Editing a nanobody against a Chlamydiota ferredoxin-type protein

The target is a 2Fe-2S ferredoxin-type domain-containing protein from Chlamydiota.

Target sequence: MVKIKFHQAQKELNVSSGSEFLDIPGLPIQFGCKHGTCGTCSIRILCGMENLTKISPREGQTLKQKDLDPTHRLACQCAINGPVEIF

Starting nanobody binder, numbered sequentially along the chain: QVQLVETGGGLVQAGGSLRLSCAASGSTSSILSFGWFRQAPGKEREFVATIFSSDGSRYYADSVKGRFTISRDNGKNMVYLQMHSLKPEDTAIYYCAALTASYGDDITYKRYWGQGTQVTVSS

Predicted structure:
Amino acid sequence: MVKIKFHQAQKELNVSSGSEFLDIPGLPIQFGCKHGTCGTCSIRILCGMENLTKISPREGQTLKQKDLDPTHRLACQCAINGPVEIF
Amino acid sequence: QVQLVETGGGLVQAGGSLRLSCAASGSTSSILSFGWFRQAPGKEREFVATIFSSDGSRYYADSVKGRFTISRDNGKNMVYLQMHSLKPEDTAIYYCAALTASYGDDITYKRYWGQGTQVTVSS
């Protein structure tokens, strides 16, 4: 089990390693297209970026288009493999 | 490669103040954020504070909000943790960390750690 902590929402969950964010119920994240193109699910990673699945060129391009630096991720493109804390 | 060296730890009475320093050297232009973490004996390492290079935004764990301040020297690779109103539960080894990114086909992240500095708060 790995911990996800949301600091702004003050919510903490424990999930199985490898879980995709799209499949975790009750996350305080707004999802849109779910394909990494709209940017609605952007989140800022406070710690544990190295524990998320690698950023693909598509996700990176969308973040750049939305003027978000690489301390951000699109949650719909992430799976968690270790502890992560999110703003 | 990034090297991080923490200084400023020590023994302090409850209610006191202490300032930790972290000197970064090496490939420091790739640093996206600096952070402070701490680990008390028998506990997991926990997040304390982070400062982002891009916009200077600062974030804190709830347990230290209002008491601790992370800051960074402009133009220097020095990061600080100013601690006030210290409590015995703040006793821990404090670690400086840096998150780096490298750019190729994909963005690759790596986190570097210092060796830590001991902070002990006596009642």

All structures and binding effects here are predictions from modelled interfaces, not measurements.

Does the binder variant S54→A + Y103→A retain, exceed or fall short of the starting design's binding?

Prediction: It retains it. In CDR2, S54 hydrogen-bonds to the target's R44 and D69, whereas alanine, lacking a hydroxyl, only rests against D69. In CDR3, Y103 grazes target P70, and alanine finds no lasting partner. Neither original side chain appears essential, and the starting design remains the incumbent.

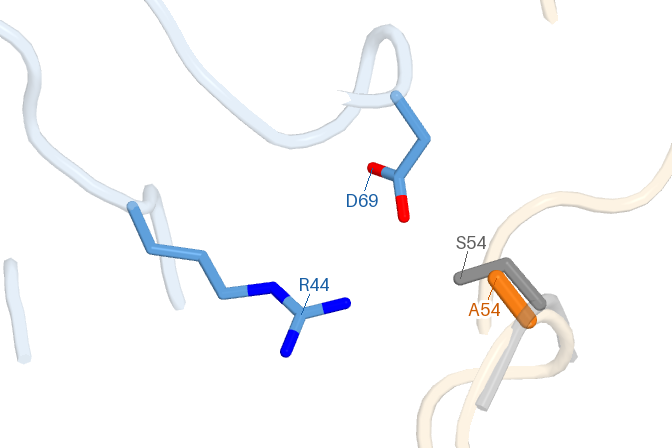
S54→A near target R44 and D69, with the old side chain gray, the new one orange and target residues blue. Only one of the repeated predictions is pictured each time, with dashes for its possible hydrogen bonds; the text goes by what most predictions agree on, which may be fewer bonds.

Does the D55→P variant have less affinity for the target than the incumbent?

Prediction: Yes, it has less. The binder's D55 forms a salt bridge from CDR2 to target R44, and with proline the complex cannot be modelled reliably. Proline removes the charge and restricts the backbone, either of which could matter. D55 stays.

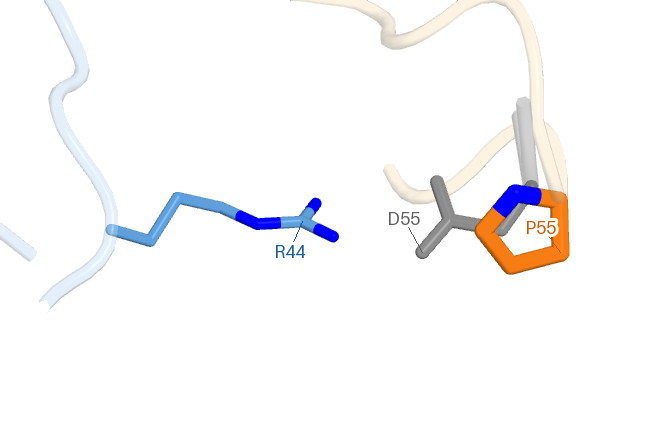
D55→P beside target R44.

Does L99→W + Y109→W weaken or strengthen the binder's association with the target?

Prediction: It weakens it. Both binder residues are in CDR3 and touch target M49. W99 additionally reaches target C47, but W109 gives up the tyrosine's contact with target I55 and its hydrogen bond to the P70 backbone. Extra bulk apparently fails to repay those losses, though either edit could be responsible. Both are dropped.

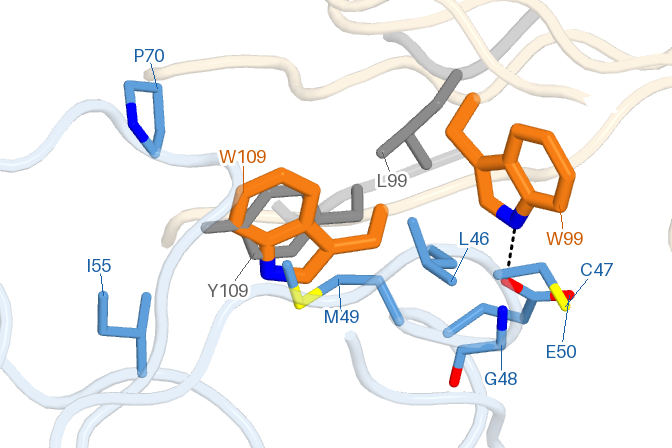
L99→W + Y109→W among target C47, M49, I55 and P70.

Would the L32→Y variant be a stronger or a weaker candidate for binding?

Prediction: Much weaker, it seems. The binder's L32, in CDR1, lies against target P70 and T71, and the tyrosine variant has no dependable placement on the target. A rigid aromatic ring may fit poorly where the smaller leucine sits, so L32 stays.

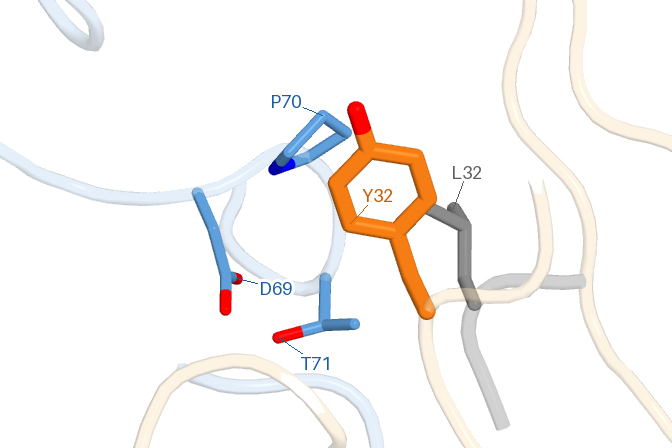
L32→Y near target D69, P70 and T71.

Does F52→D reduce binding to the target?

Prediction: Yes, it reduces it greatly. The binder's F52, in CDR2, spreads across target R44, L46 and T71. Aspartate might seem a natural partner for the arginine, but no trustworthy pose emerges. A short, charged side chain probably cannot replace the ring's nonpolar surface, and the edit is discarded.

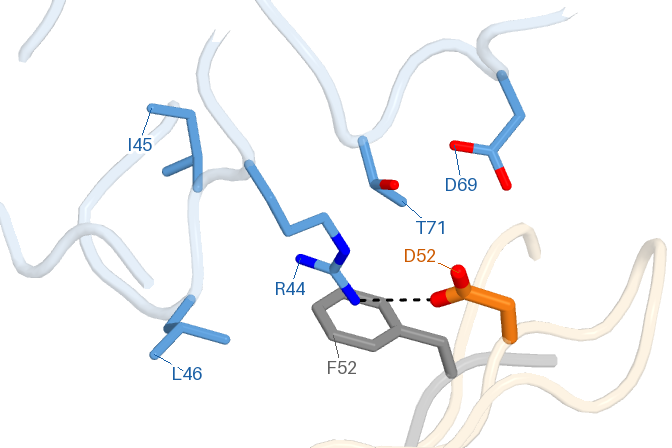
F52→D facing target R44, L46 and T71.

Does the F52→Y + Y109→E variant match, exceed or fall short of the incumbent's binding?

Prediction: It falls far short, and the binder's position becomes uncertain. One edit adds a hydroxyl to the ring beside target L46. The other puts a charge where the binder's tyrosine covers the hydrophobic target residues M49 and I55. Either could be costly, and neither is kept.

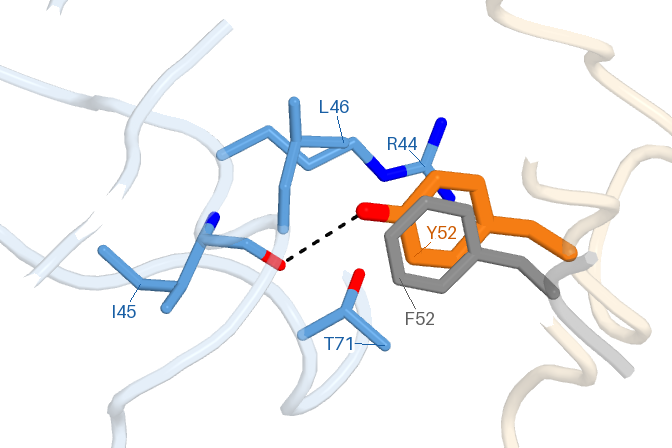
The F52→Y edit beside target R44, L46 and T71.

Does the S33→Q + I107→G variant hold less affinity than the incumbent?

Prediction: No, it holds more. In CDR1, S33 has no stable partner, while the longer glutamine hydrogen-bonds to the backbone of target L46. In CDR3, I107 leans on target I55, whereas glycine forms a backbone-to-backbone hydrogen bond with it, perhaps because it can approach more closely. The binder's T108 also gains contact with target K54. The edits share the credit, and this variant becomes the incumbent.

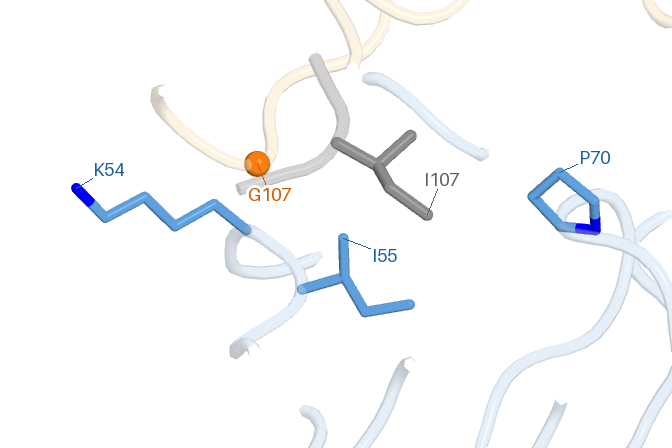
The I107→G edit near target K54, I55 and P70.

Does F52→L + Y109→H strengthen or weaken the association?

Prediction: It weakens it sharply, leaving no reliable bound arrangement. The binder's F52 spans target R44, L46 and T71, while Y109 touches target M49, I55 and P70 and hydrogen-bonds to the P70 backbone. Both replacements are smaller and may leave these surfaces poorly covered. The incumbent stands.

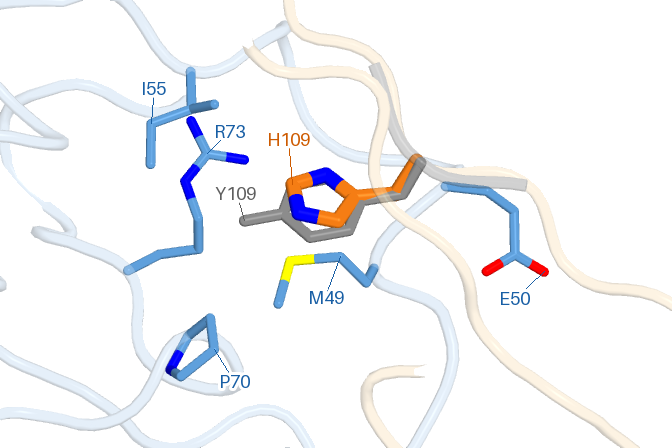
The Y109→H edit among target M49, I55, P70 and R73.

Would Y59→P + G107→Q make a stronger or a weaker candidate?

Prediction: Weaker, it seems. In CDR2, proline still meets the tyrosine's partners, target L46 and F87, but Q107 only brushes target K54 and I55 and loses glycine's backbone hydrogen bond. The binder's framework F47 shifts from target C47 to L46, and its L32 gains contact with target T71. The lost bond is a plausible cause, though proline may also strain CDR2. Neither edit is adopted.

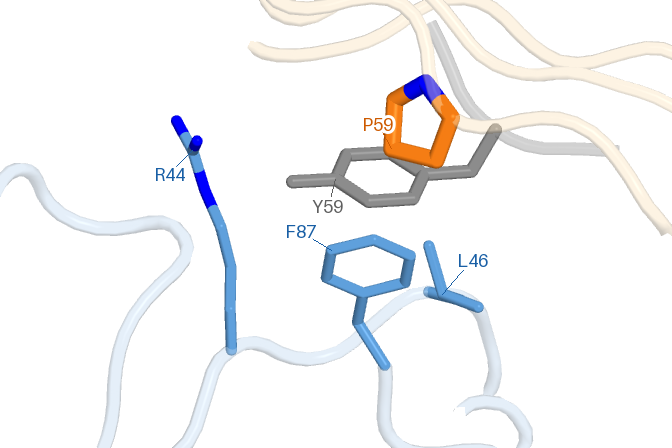
The Y59→P edit beside target L46 and F87.

Does S54→R + A101→I reduce binding?

Prediction: No, it increases it. The binder's R54 gives up serine's hydrogen bonds to target R44 and D69 but lies against D69, where a positive charge may be welcome. In CDR3, A101 has no steady partner, and isoleucine lightly touches target I55 and P70. The binder's Y109 gains target R73, while T108 leaves target K54. Neither edit's share can be separated, and both enter the new incumbent.

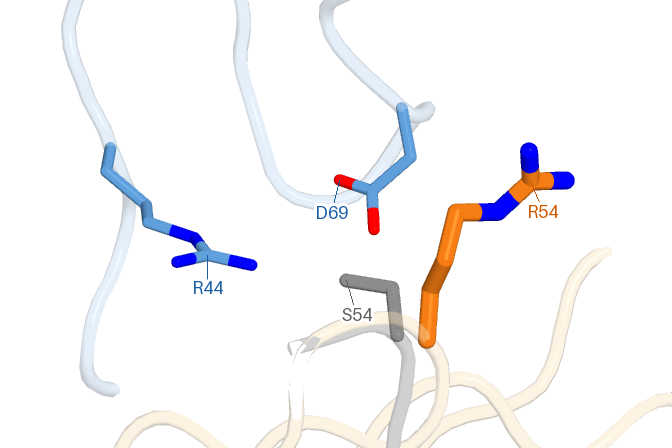
The S54→R edit near target R44 and D69.

Does the L32→F variant retain, exceed or fall short of the incumbent's binding?

Prediction: It falls well short. Phenylalanine touches target P70 just as leucine does, and the binder's I101 even settles against P70, so the contacts do not explain the drop. Together with the tyrosine result, it suggests that aromatic rings suit this position poorly. Leucine remains.

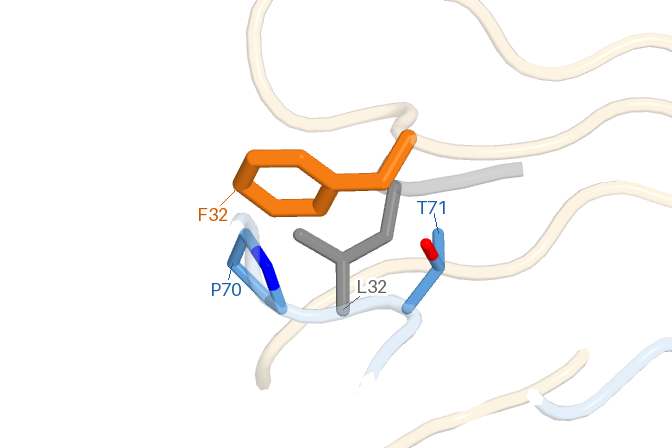
L32→F beside target P70 and T71.

Does the Q33→L + L99→T variant retain less affinity than the incumbent?

Prediction: Yes, far less. L33 cannot make glutamine's hydrogen bond to the target L46 backbone and only skims I45 and L46, while the shorter T99 hardly reaches target M49. The binder's Y109 also loses target R73. New contacts, a hydrogen bond from binder T50 to the L46 backbone and binder F47 against target E85, apparently cannot compensate. Both edits are dropped.

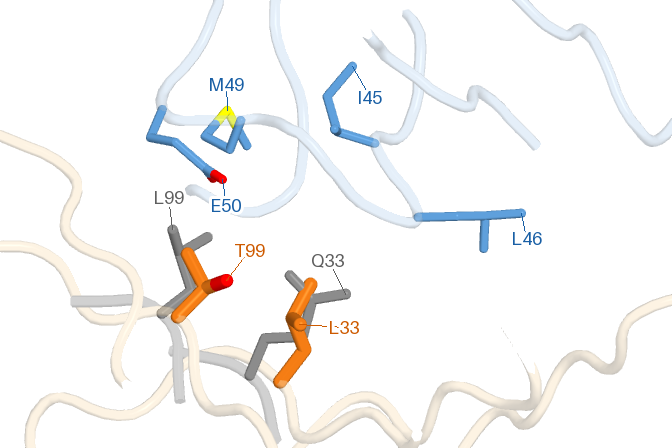
Q33→L + L99→T near target I45, L46 and M49.

Does F52→L alone weaken or strengthen the association?

Prediction: It weakens it greatly. Of phenylalanine's target partners, leucine keeps T71 but loses R44 and L46. The binder's Y59 now touches and hydrogen-bonds to R44, yet the D55 salt bridge to that arginine disappears, as does Y109's packing against target P70. Position 52 seems to support its neighbours' contacts as well as its own. F52 stays.

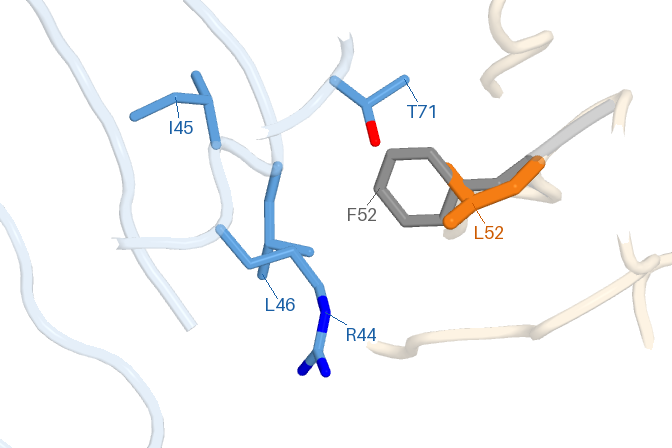
F52→L facing target R44, L46 and T71.

Would the D105→E variant be a stronger or a weaker candidate?

Prediction: Stronger, it seems. This CDR3 edit keeps the negative charge and lengthens the side chain by a methylene group. Both residues merely graze target P57, so the contacts offer no explanation for the gain. The variant becomes the incumbent.

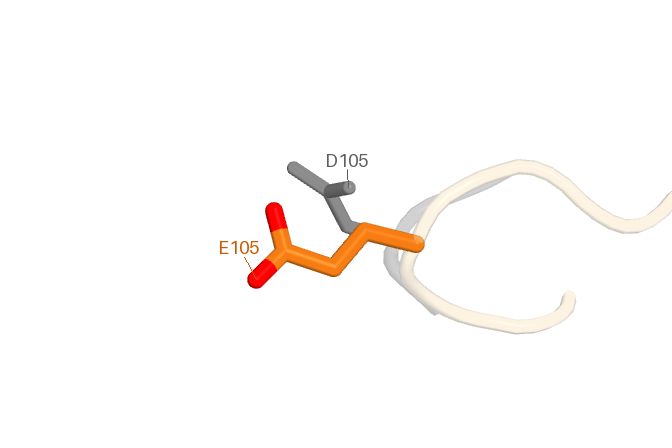
D105→E, with no target residue close enough to be drawn.

Does F52→R + D106→N reduce binding?

Prediction: Yes, it reduces it. The binder's R52 forms a salt bridge with target D69 and a hydrogen bond to T71, but it abandons L46 and brings a positive charge close to target R44. The binder's D55 loses its bridge to R44, while Y59 gains target H7. In CDR3, N106 touches target K54 as aspartate does. Disruption around R44 is the likelier cause, and the incumbent is unchanged.

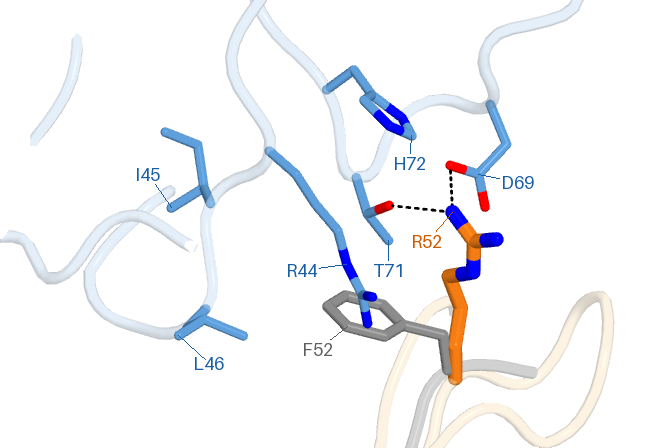
The F52→R edit among target R44, L46, D69 and T71.

Does the Y59→F + E105→Y variant keep, exceed or fall short of the incumbent's binding?

Prediction: It falls short. Without the hydroxyl, F59 still touches target L46 and F87 and adds H7, which the binder's F47 loses. Y105 gives up glutamate's faint contact with target P57, and binder D106 parts from target K54. The loss could arise in either loop, and neither edit is kept.

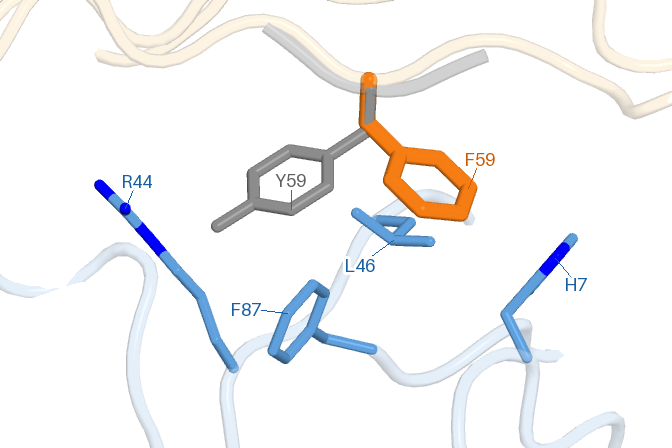
The Y59→F edit beside target H7, L46 and F87.

Does the D106→N variant on its own have less affinity than the incumbent?

Prediction: No, it has about the same. Asparagine rests against target K54 just as aspartate does, so the binder's negative charge here seems dispensable. This also points to F52→R as the source of the loss when those edits are paired. With no gain, D106 stays.

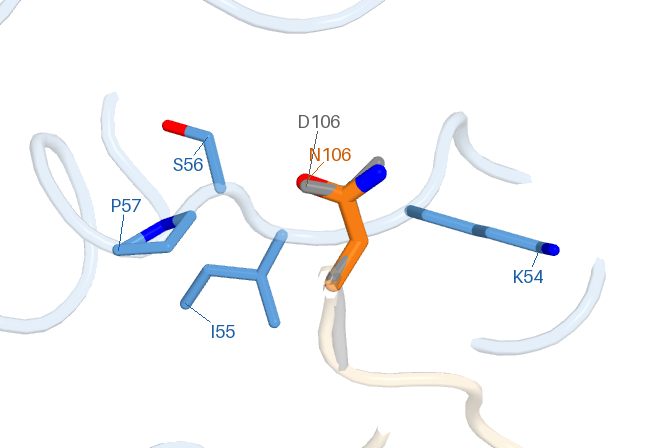
D106→N near target K54, I55, S56 and P57.

Does F52→I strengthen or weaken the association?

Prediction: It does neither. Isoleucine loses target L46 but holds R44 and T71, and the binder's Q33 moves its hydrogen bond from the backbone of target L46 to that of I45. Unlike leucine, isoleucine keeps contact with R44 and preserves binder D55's salt bridge, which may explain why these isomers fare so differently. The incumbent keeps F52.

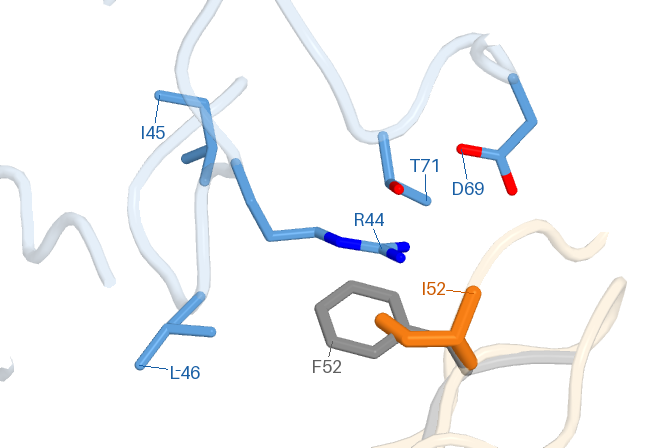
F52→I facing target R44, L46 and T71.

The best design overall carries S33→Q + S54→R + A101→I + D105→E + I107→G and is predicted to bind far better than the start. In its confidently modelled interface, the binder's R54 also forms a salt bridge with target D67.

Final sequence: QVQLVETGGGLVQAGGSLRLSCAASGSTSSILQFGWFRQAPGKEREFVATIFSRDGSRYYADSVKGRFTISRDNGKNMVYLQMHSLKPEDTAIYYCAALTISYGEDGTYKRYWGQGTQVTVSS

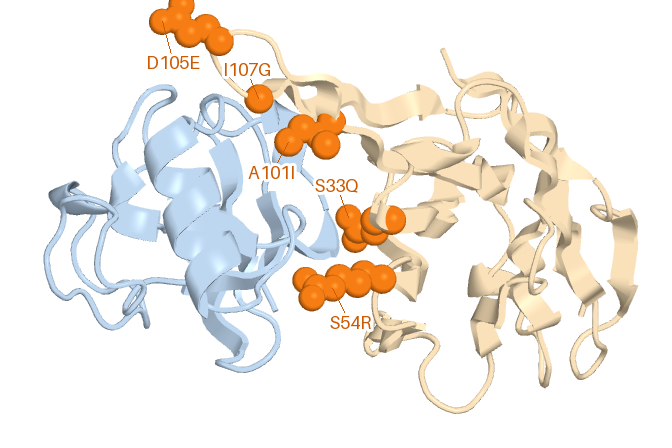
The whole final complex, with the target pale blue, the binder pale orange and the side chains that differ from the start as orange spheres.

What does this target want from a binder?

Around target R44, L46 and T71, the predictions favor phenylalanine or isoleucine at binder position 52, supported by D55's salt bridge to R44 and by Y59 against target L46 and F87. Around target M49, I55 and P70, they favor the binder's L99, Y109 and L32. The binder's framework F37 and F47 against target C47, and its R111 salt bridge to target E50, complete the modelled interface but go untested.

The predictions also favor hydrogen bonds to the target's backbone, from binder Q33 and G107, and the pairing of I101 with R54, whose positive charge sits by target D67 and D69. These gains come from paired edits, so individual contributions are uncertain. Glutamate is preferred at binder position 105 for no evident reason, and 106 accepts aspartate or asparagine.

They disfavor aromatic rings at binder position 32, leucine or charged residues at 52, and proline at 55. Every variant replacing the binder's Y59, L99 or Y109 also fares worse, though always alongside another edit.